The target was a GCN5-related N-acetyltransferase from Bacteroides, or possibly one domain of that enzyme.

Target sequence: MNIRDIKWVVKSFNELTSRELYKILHVRQEVFVLELQGYYQDIDYQDQKALHLLGFVKTELVAYTRIFPQNIIFSKSASFGRFLVVKEYRKEGVGHELMEQTFQVVEGLLEANAIEIEAQLYLKVFYEKYGFIMTGNSFINAGIPHIIMKKDL

The site spanned helices, strands and loops, mixing aromatic and aliphatic side chains with exposed backbone. The starting design, a 91-residue minibinder, covered it with three helices, a short strand and a long loop.

Starting binder sequence: QRRRERVRLTDEEIEEILEAFKEIFKELLEEDDDDDDDVDLDELTLDEFPEELFDELGVFGSPYGFDYDDDSQPASFHRRFLRRVQRRLAQ

All structures and binding effects described here, however plausible, were computed and not measured. Every substitution was in the binder, and target residues are identified as such.

## Mutant 1

Phe54→Leu/Val59→Thr changed a second-helix residue resting on target Phe83, Val85 and Gly95, and a loop residue against target Val31 and Phe32. Our model estimated that binding was about unchanged, so the starting design remained the running best. Leu54 lay against target Phe126 instead, while Thr59 kept valine's contacts and hydrogen-bonded to the backbone of target Phe83. Threonine's resemblance to valine in shape probably helped.

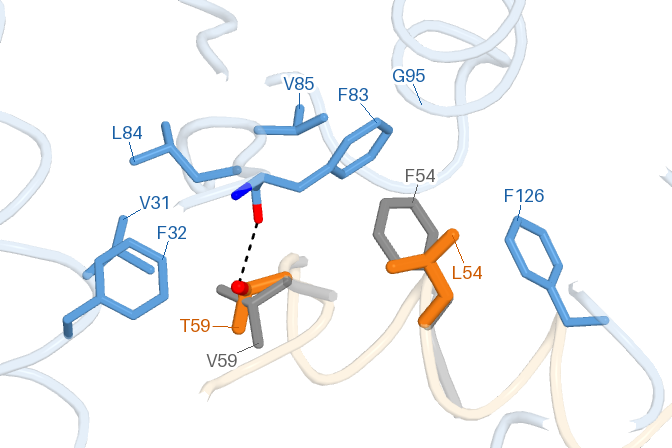
Phe54→Leu/Val59→Thr near target Val31, Phe32, Phe83 and Phe126, with old side chains gray, new ones orange and target residues blue. Only one of the repeated predictions is pictured each time, with dashes for its possible hydrogen bonds; the description keeps to bonds found in a majority of the models.

## Mutant 2

In Gln1→Thr/Phe60→Tyr, the terminal glutamine had only grazed the target, whereas the loop's Phe60 had nestled among target Phe83, Met99, Leu123, Phe126 and Tyr127. The prediction was a loss of binding. No reliable complex emerged, but a hydroxyl in that largely nonpolar pocket seemed the likelier liability.

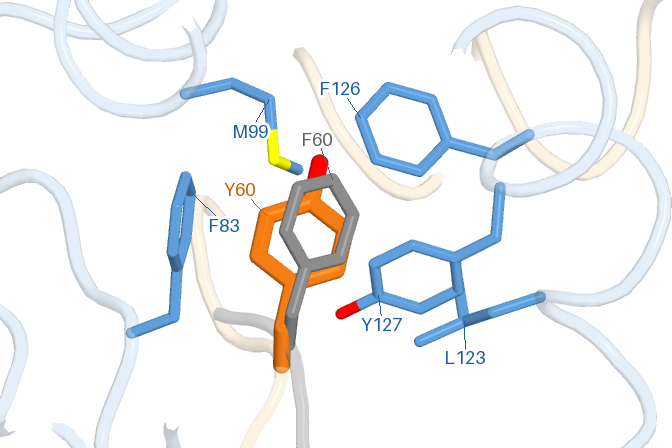
Phe60→Tyr with target Phe83, Met99, Leu123, Phe126 and Tyr127.

## Mutant 3

Asp55→Glu/Leu57→Asp/Leu89→Ile altered helical residues that had met target Lys91, Arg90 and Pro145, respectively. In short, predicted binding was worse. The binder's placement was uncertain, although replacing Leu57 with a charged, helix-disfavoring aspartate was the harshest chemical change.

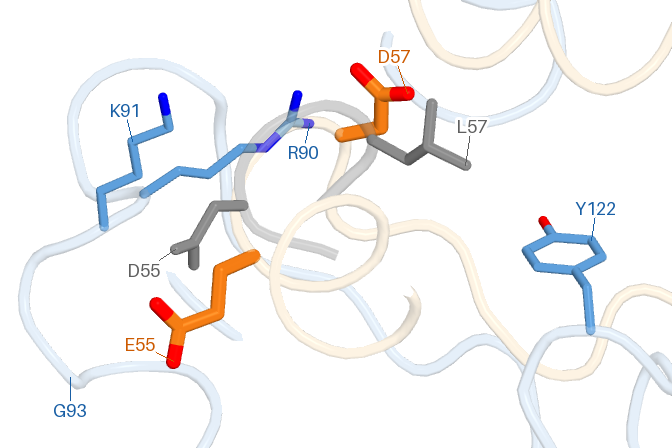
Leu57→Asp and Asp55→Glu near target Arg90, Lys91 and Tyr122.

## Mutant 4

Ile17→Leu/Phe21→Leu/Ala75→Phe/Phe81→Met changed three helical residues that together covered target Leu121, Tyr122 and Pro145, plus a loop alanine near target Gln37. The model estimated diminished binding and could not place the binder dependably. Removing both aromatic rings from around target Tyr122 may have loosened the fit.

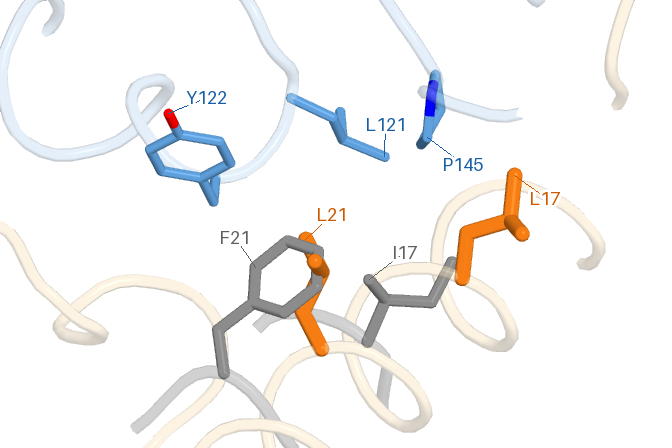
Phe21→Leu and Ile17→Leu beside target Leu121, Tyr122 and Pro145.

## Mutant 5

Glu5→Ile/Leu18→Ile/Phe60→Glu/Leu82→His involved the strand residue paired with target Ile140, the pocket phenylalanine and two helical leucines touching target Tyr122. The computed verdict on binding was a loss, with no trustworthy structure. Burying a carboxylate at position 60 would be costly, though the other substitutions could have contributed.

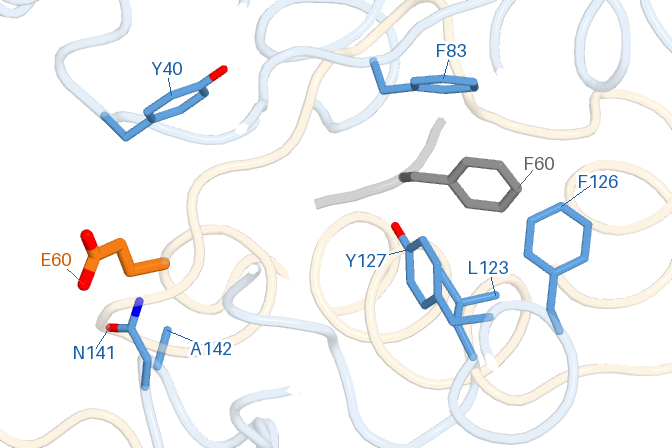
Phe60→Glu, overlaid on the earlier design's pose, with target Phe83, Leu123, Phe126 and Tyr127.

## Mutant 6

In Arg4→Met/Arg6→Met/Leu53→Asn/Val85→Met, Arg4 had formed a salt bridge with target Glu118, and Arg6 had brushed the target's strand. The helical Leu53 and Val85 had touched target Tyr122 and Ile144, respectively. In brief, the model predicted weaker binding and left the pose unresolved. Losing the charge pair or making position 53 polar could each have been responsible.

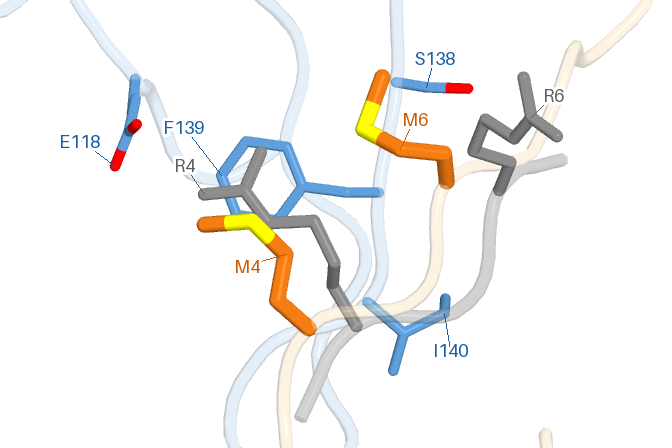
Arg4→Met and Arg6→Met near target Glu118, Ser138, Phe139 and Ile140.

## Mutant 7

Val7→Ala/Leu18→Glu/Leu46→Phe changed the strand valine lying along target Ser138 to Ile140, a leucine against target Leu121 and Tyr122, and another just reaching target Val125. Our model estimated reduced binding, without settling on a pose. Alanine favors strands less than valine does, and Glu18 would have put charge on a hydrophobic patch.

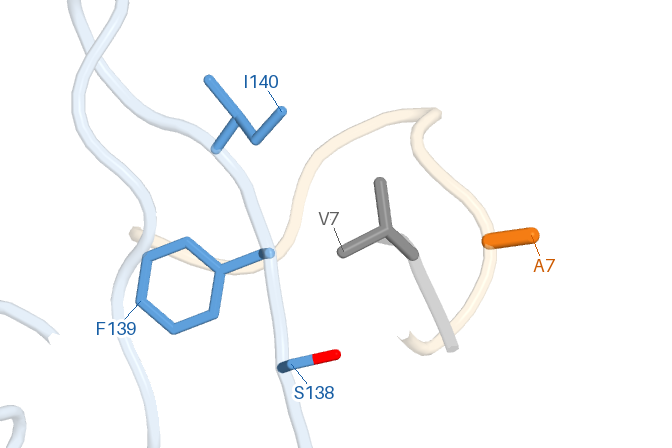
Val7→Ala alongside target Ser138, Phe139 and Ile140.

## Mutant 8

Val7→Asp/Val59→Ser/Phe60→Pro/Pro63→Gly replaced the same strand valine, the pocket phenylalanine and two loop residues touching target Phe32. Phe60 had also been backbone-bonded to target Phe83. The call was a predicted loss, and no credible complex was obtained. Proline lacks an amide hydrogen and might have disrupted that pairing, while the mutant as a whole gave up much nonpolar surface.

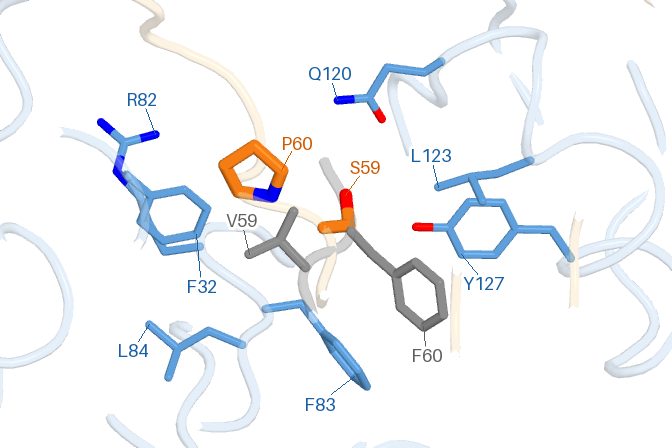
Phe60→Pro and Val59→Ser, overlaid on the earlier design's pose, near target Phe32, Phe83 and Leu84.

## Mutant 9

Tyr64→Asp/Tyr68→Phe changed loop tyrosines that had contacted target Gln120 and Ala142, and target Gln37 to Tyr39, respectively. In brief, little change in binding was expected, and the starting design stayed the running best. Asp64 hydrogen-bonded to target Asn141, while Phe68 only skimmed target Leu36. The old tyrosine contacts were apparently replaceable.

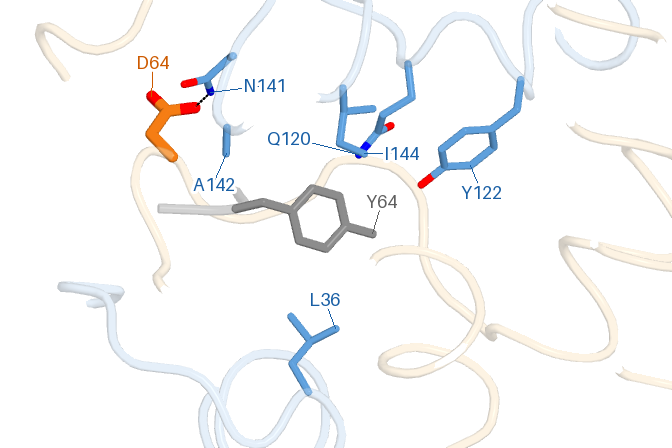
Tyr64→Asp near target Gln120, Asn141 and Ala142.

## Mutant 10

Val59→Ile/Ser62→Ile/Tyr68→Phe altered the loop at its contacts with target Val31 and Phe32, Gln120 (a backbone hydrogen bond from Ser62), and Gln37 to Tyr39. The model estimated improved binding, and this mutant became the running best.

Ile59 additionally reached target Leu36 and Leu84. Ile62 lay against target Gln120, Ile144 and His146, its backbone bonding to target Asn141, and Phe68 moved onto target Ala142. The larger aliphatic side chains probably filled unused space, although no substitution was tested alone.

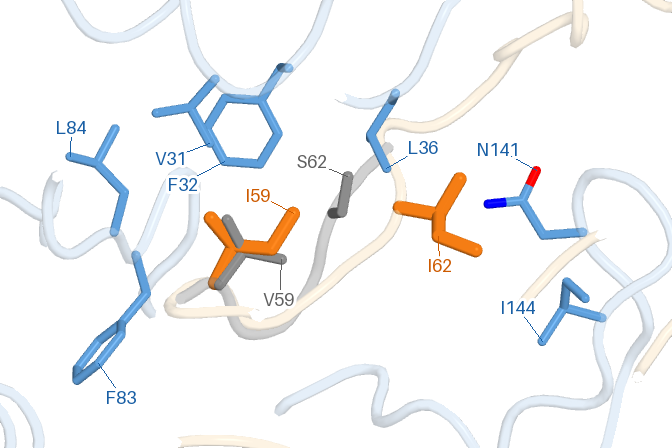
Val59→Ile and Ser62→Ile with target Phe32, Leu36, Leu84, Asn141 and Ile144.

## Mutant 11

Glu5→Gln/Phe21→Tyr/Phe60→Tyr/Pro63→Ala changed residues at target Ile140, at target Leu121 and Tyr122, in the pocket, and against target Phe32 and Tyr40, respectively. The prediction was a large loss against the running best. Gln5 and Tyr21 kept their main contacts, but Tyr60 lost target Met99 and Leu123, and Ala63 left proline's aromatic partners. As in mutant 2, tyrosine may have suited the pocket poorly, and removing proline may have slackened the loop.

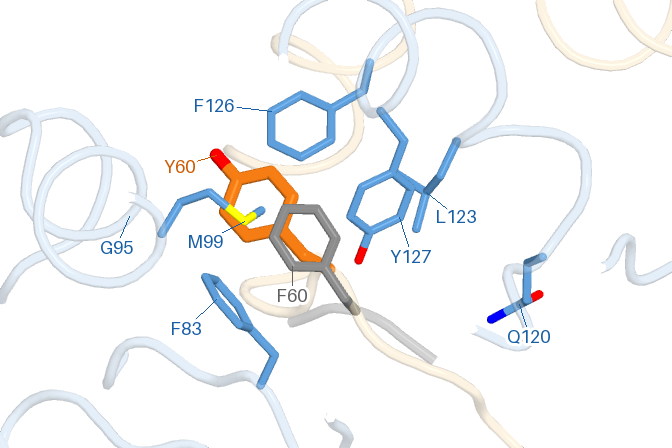
Phe60→Tyr among target Phe83, Met99, Leu123, Phe126 and Tyr127.

## Mutant 12

Asp55→Glu/Phe68→Tyr lengthened the residue touching target Lys91 and restored a hydroxyl to the ring on target Ala142. In short, the computed binding was weaker. Glu55 added a hydrogen bond to the target Lys91 backbone, but Tyr68 found no stable partner, and the binder's Gly61 and Asp69 lost hydrogen bonds. The loop disturbance seemed the more probable cause.

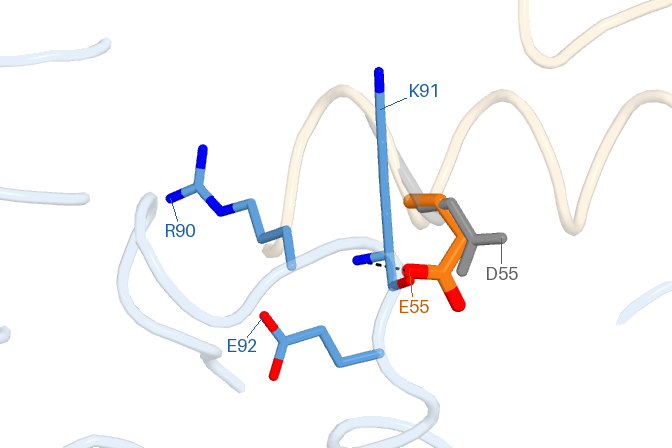
Asp55→Glu beside target Arg90, Lys91 and Glu92.

## Mutant 13

Arg2→Lys/Asp47→Leu/Phe60→Trp/Asp67→Leu replaced an unengaged arginine, the pocket phenylalanine and aspartates whose backbones bonded to target Lys129 and Tyr39. Our model estimated sharply diminished binding and found no convincing arrangement. Tryptophan may have been too bulky for the pocket, though its effect was not isolated.

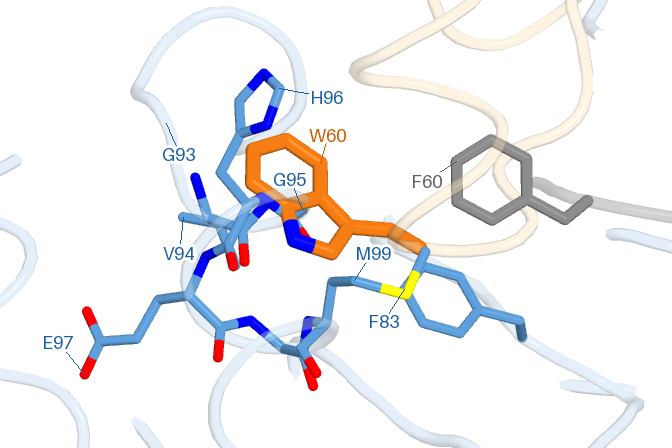
Phe60→Trp, overlaid on the earlier design's pose, near target Phe83, Gly95 and Met99.

## Mutant 14

Glu5→Ile/Pro50→Gln/Phe60→Leu/Asp67→Gln changed the pocket residue, a second-helix proline against target Leu123, Val125 and Phe126, and the backbone partners of target Ile140 and Tyr39. The computed verdict was a gain in binding, making this the running best.

Gln50 kept proline's contacts and added hydrogen bonds to the backbone of target Tyr122, Val125 and Phe126. Leu60 retained target Phe83, Phe126 and Tyr127, lost Met99 and Leu123, and reached Phe80. Ile5 and Gln67 preserved their backbone pairing. Glutamine's polar tip and leucine's compact nonpolar shape were plausible contributors, but credit could not be divided.

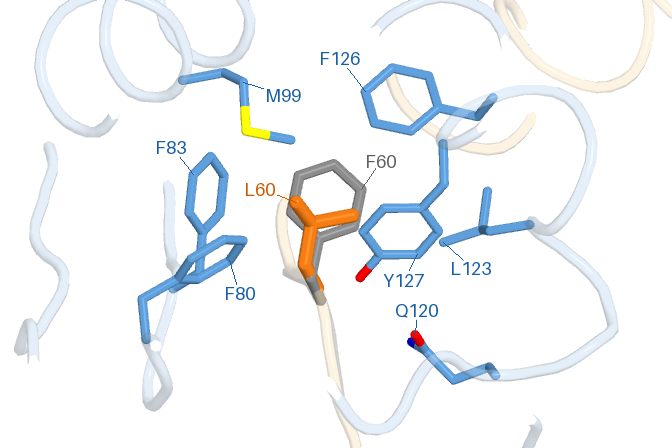
Phe60→Leu with target Phe80, Phe83, Phe126 and Tyr127.

## Mutant 15

In Phe66→Pro/Gln67→Asp, the loop's Phe66 had contacted target Leu36, Gly38, Tyr40 and Ala142, and Gln67 had paired with the target Tyr39 backbone. In brief, the model predicted much weaker binding. Pro66 took over that pairing but abandoned the ring's contacts, and Asp67 was left barely engaged. Since aspartate had served at position 67 earlier, proline was the stronger suspect.

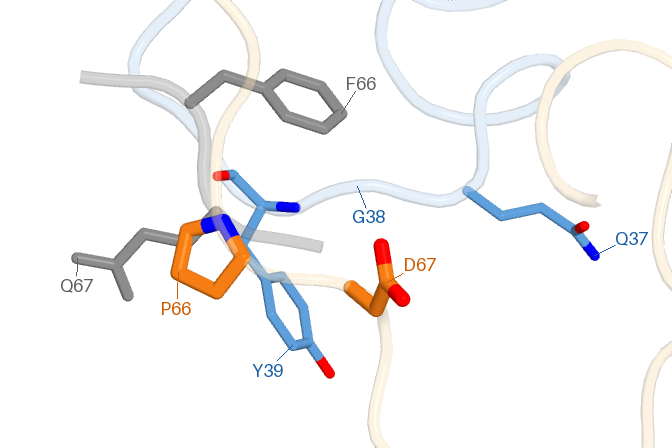
Phe66→Pro/Gln67→Asp, with the old binder overlaid on the new pose, beside target Gln37, Gly38 and Tyr39.

## Mutant 16

Asp55→Glu/Leu89→Val altered the helical residues touching target Lys91 and Pro145. The model estimated stronger binding, and the mutant became the running best. Glu55 hydrogen-bonded to the target Lys91 backbone through both its side chain and main chain, while Val89 still touched target Pro145. Glutamate's longer reach may have helped, but its presence in mutants 3 and 12 showed that it did not guarantee a gain.

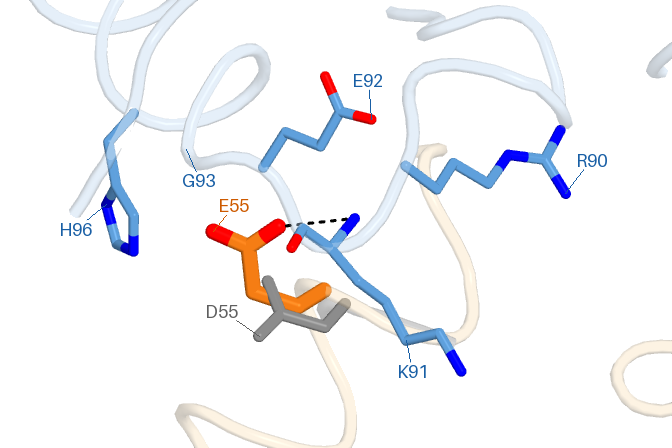
Asp55→Glu near target Arg90, Lys91, Glu92 and His96.

## Mutant 17

Ile5→Tyr/Glu56→Tyr/Phe66→Trp/Phe81→Tyr changed a light contact with target Ile140, a salt bridge to target Lys91, the loop ring between target Leu36 and Tyr40, and a contact with target Tyr122. The prediction was a large loss of binding.

The binder shifted. Tyr5 engaged target Ile140, but the salt bridge vanished, Trp66 retained only target Leu36, and Tyr81 disengaged. Leu60 also lost its backbone pairing with target Phe83, suggesting that the added bulk had unseated the loop.

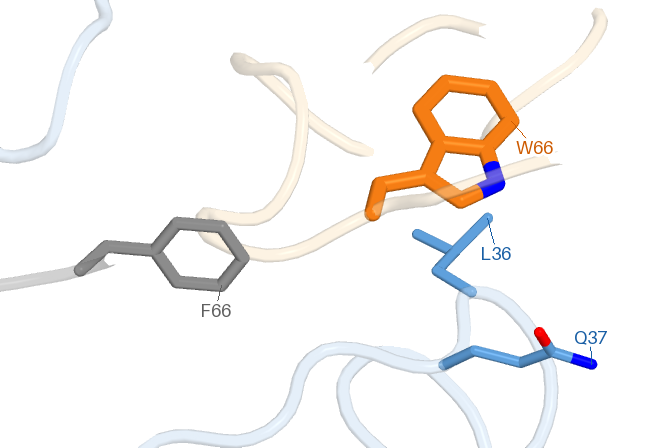
Phe66→Trp, with the old binder overlaid on the new pose, near target Leu36 and Gln37.

## Mutant 18

In Leu57→Phe/Gly61→Asp/Gln86→Ala, Leu57 had touched target Arg90 and Tyr122, the loop's Gly61 had bonded to target Gln120, and the third helix's Gln86 to the target Ala142 backbone. In short, predicted binding was far weaker.

Asp61 formed a salt bridge with target Arg82 but lost glycine's bond. Phe57 left target Tyr122, Ala86 made no lasting contact, and Leu60 and Ile62 each lost an interaction. The new charge pair apparently could not offset these losses.

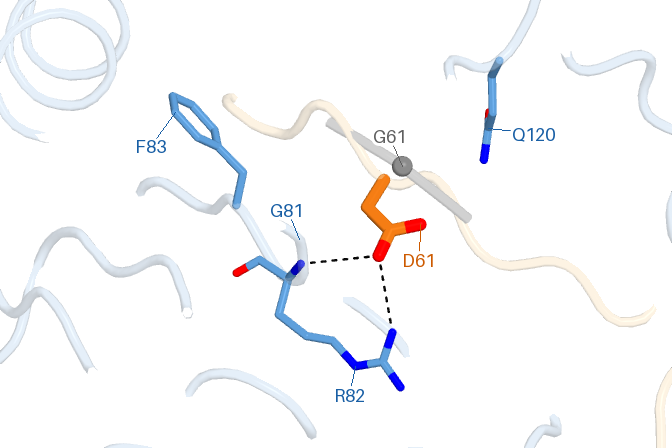
Gly61→Asp with target Arg82, Phe83 and Gln120.

## The resulting design

Mutant 16 was the overall best, with a confidently modelled interface and far better predicted binding than the start. It carried Glu5→Ile/Pro50→Gln/Asp55→Glu/Val59→Ile/Phe60→Leu/Ser62→Ile/Asp67→Gln/Tyr68→Phe/Leu89→Val.

Final binder sequence: QRRRIRVRLTDEEIEEILEAFKEIFKELLEEDDDDDDDVDLDELTLDEFQEELFEELGILGIPYGFQFDDDSQPASFHRRFLRRVQRRVAQ

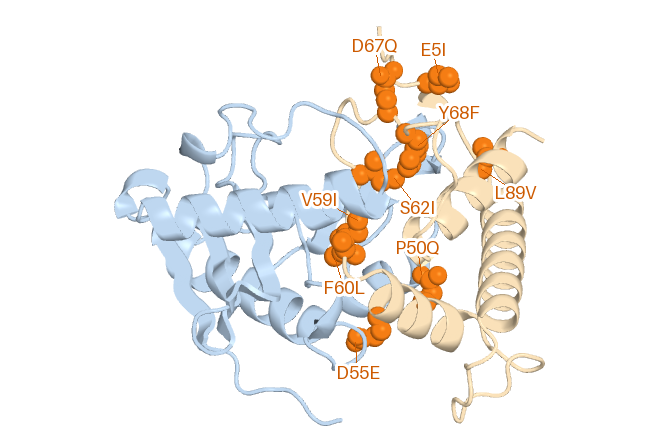
The whole final complex, with the target pale blue, the binder pale orange and side chains differing from the start as orange spheres.

Although substitutions were always tested in groups, the predictions favored a closely fitted, largely hydrophobic loop. They preferred leucine or phenylalanine at binder position 60, in the pocket around target Phe83, Phe126 and Tyr127, flanked by isoleucines at 59 and 62. The best design kept Gly61 and Pro63, with phenylalanines at 66 and 68 against target Ala142.

Beyond the loop, the predictions favored nonpolar cover for target Leu121, Tyr122 and Ile144 from binder positions 14, 17, 18, 21, 53, 81, 82 and 85. Polar side chains suited specific partners: Gln50, Glu55 and Gln86 reached exposed target backbone, and Glu56 paired with target Lys91. Backbone bonds from binder positions 7, 58, 60 and 67 completed the fit.

The changes to avoid, as judged from the predictions for mutants containing them, were tyrosine, tryptophan, glutamate or proline at position 60, aspartate at 61, proline or tryptophan at 66, and polar residues at the positions covering the side chain of target Tyr122.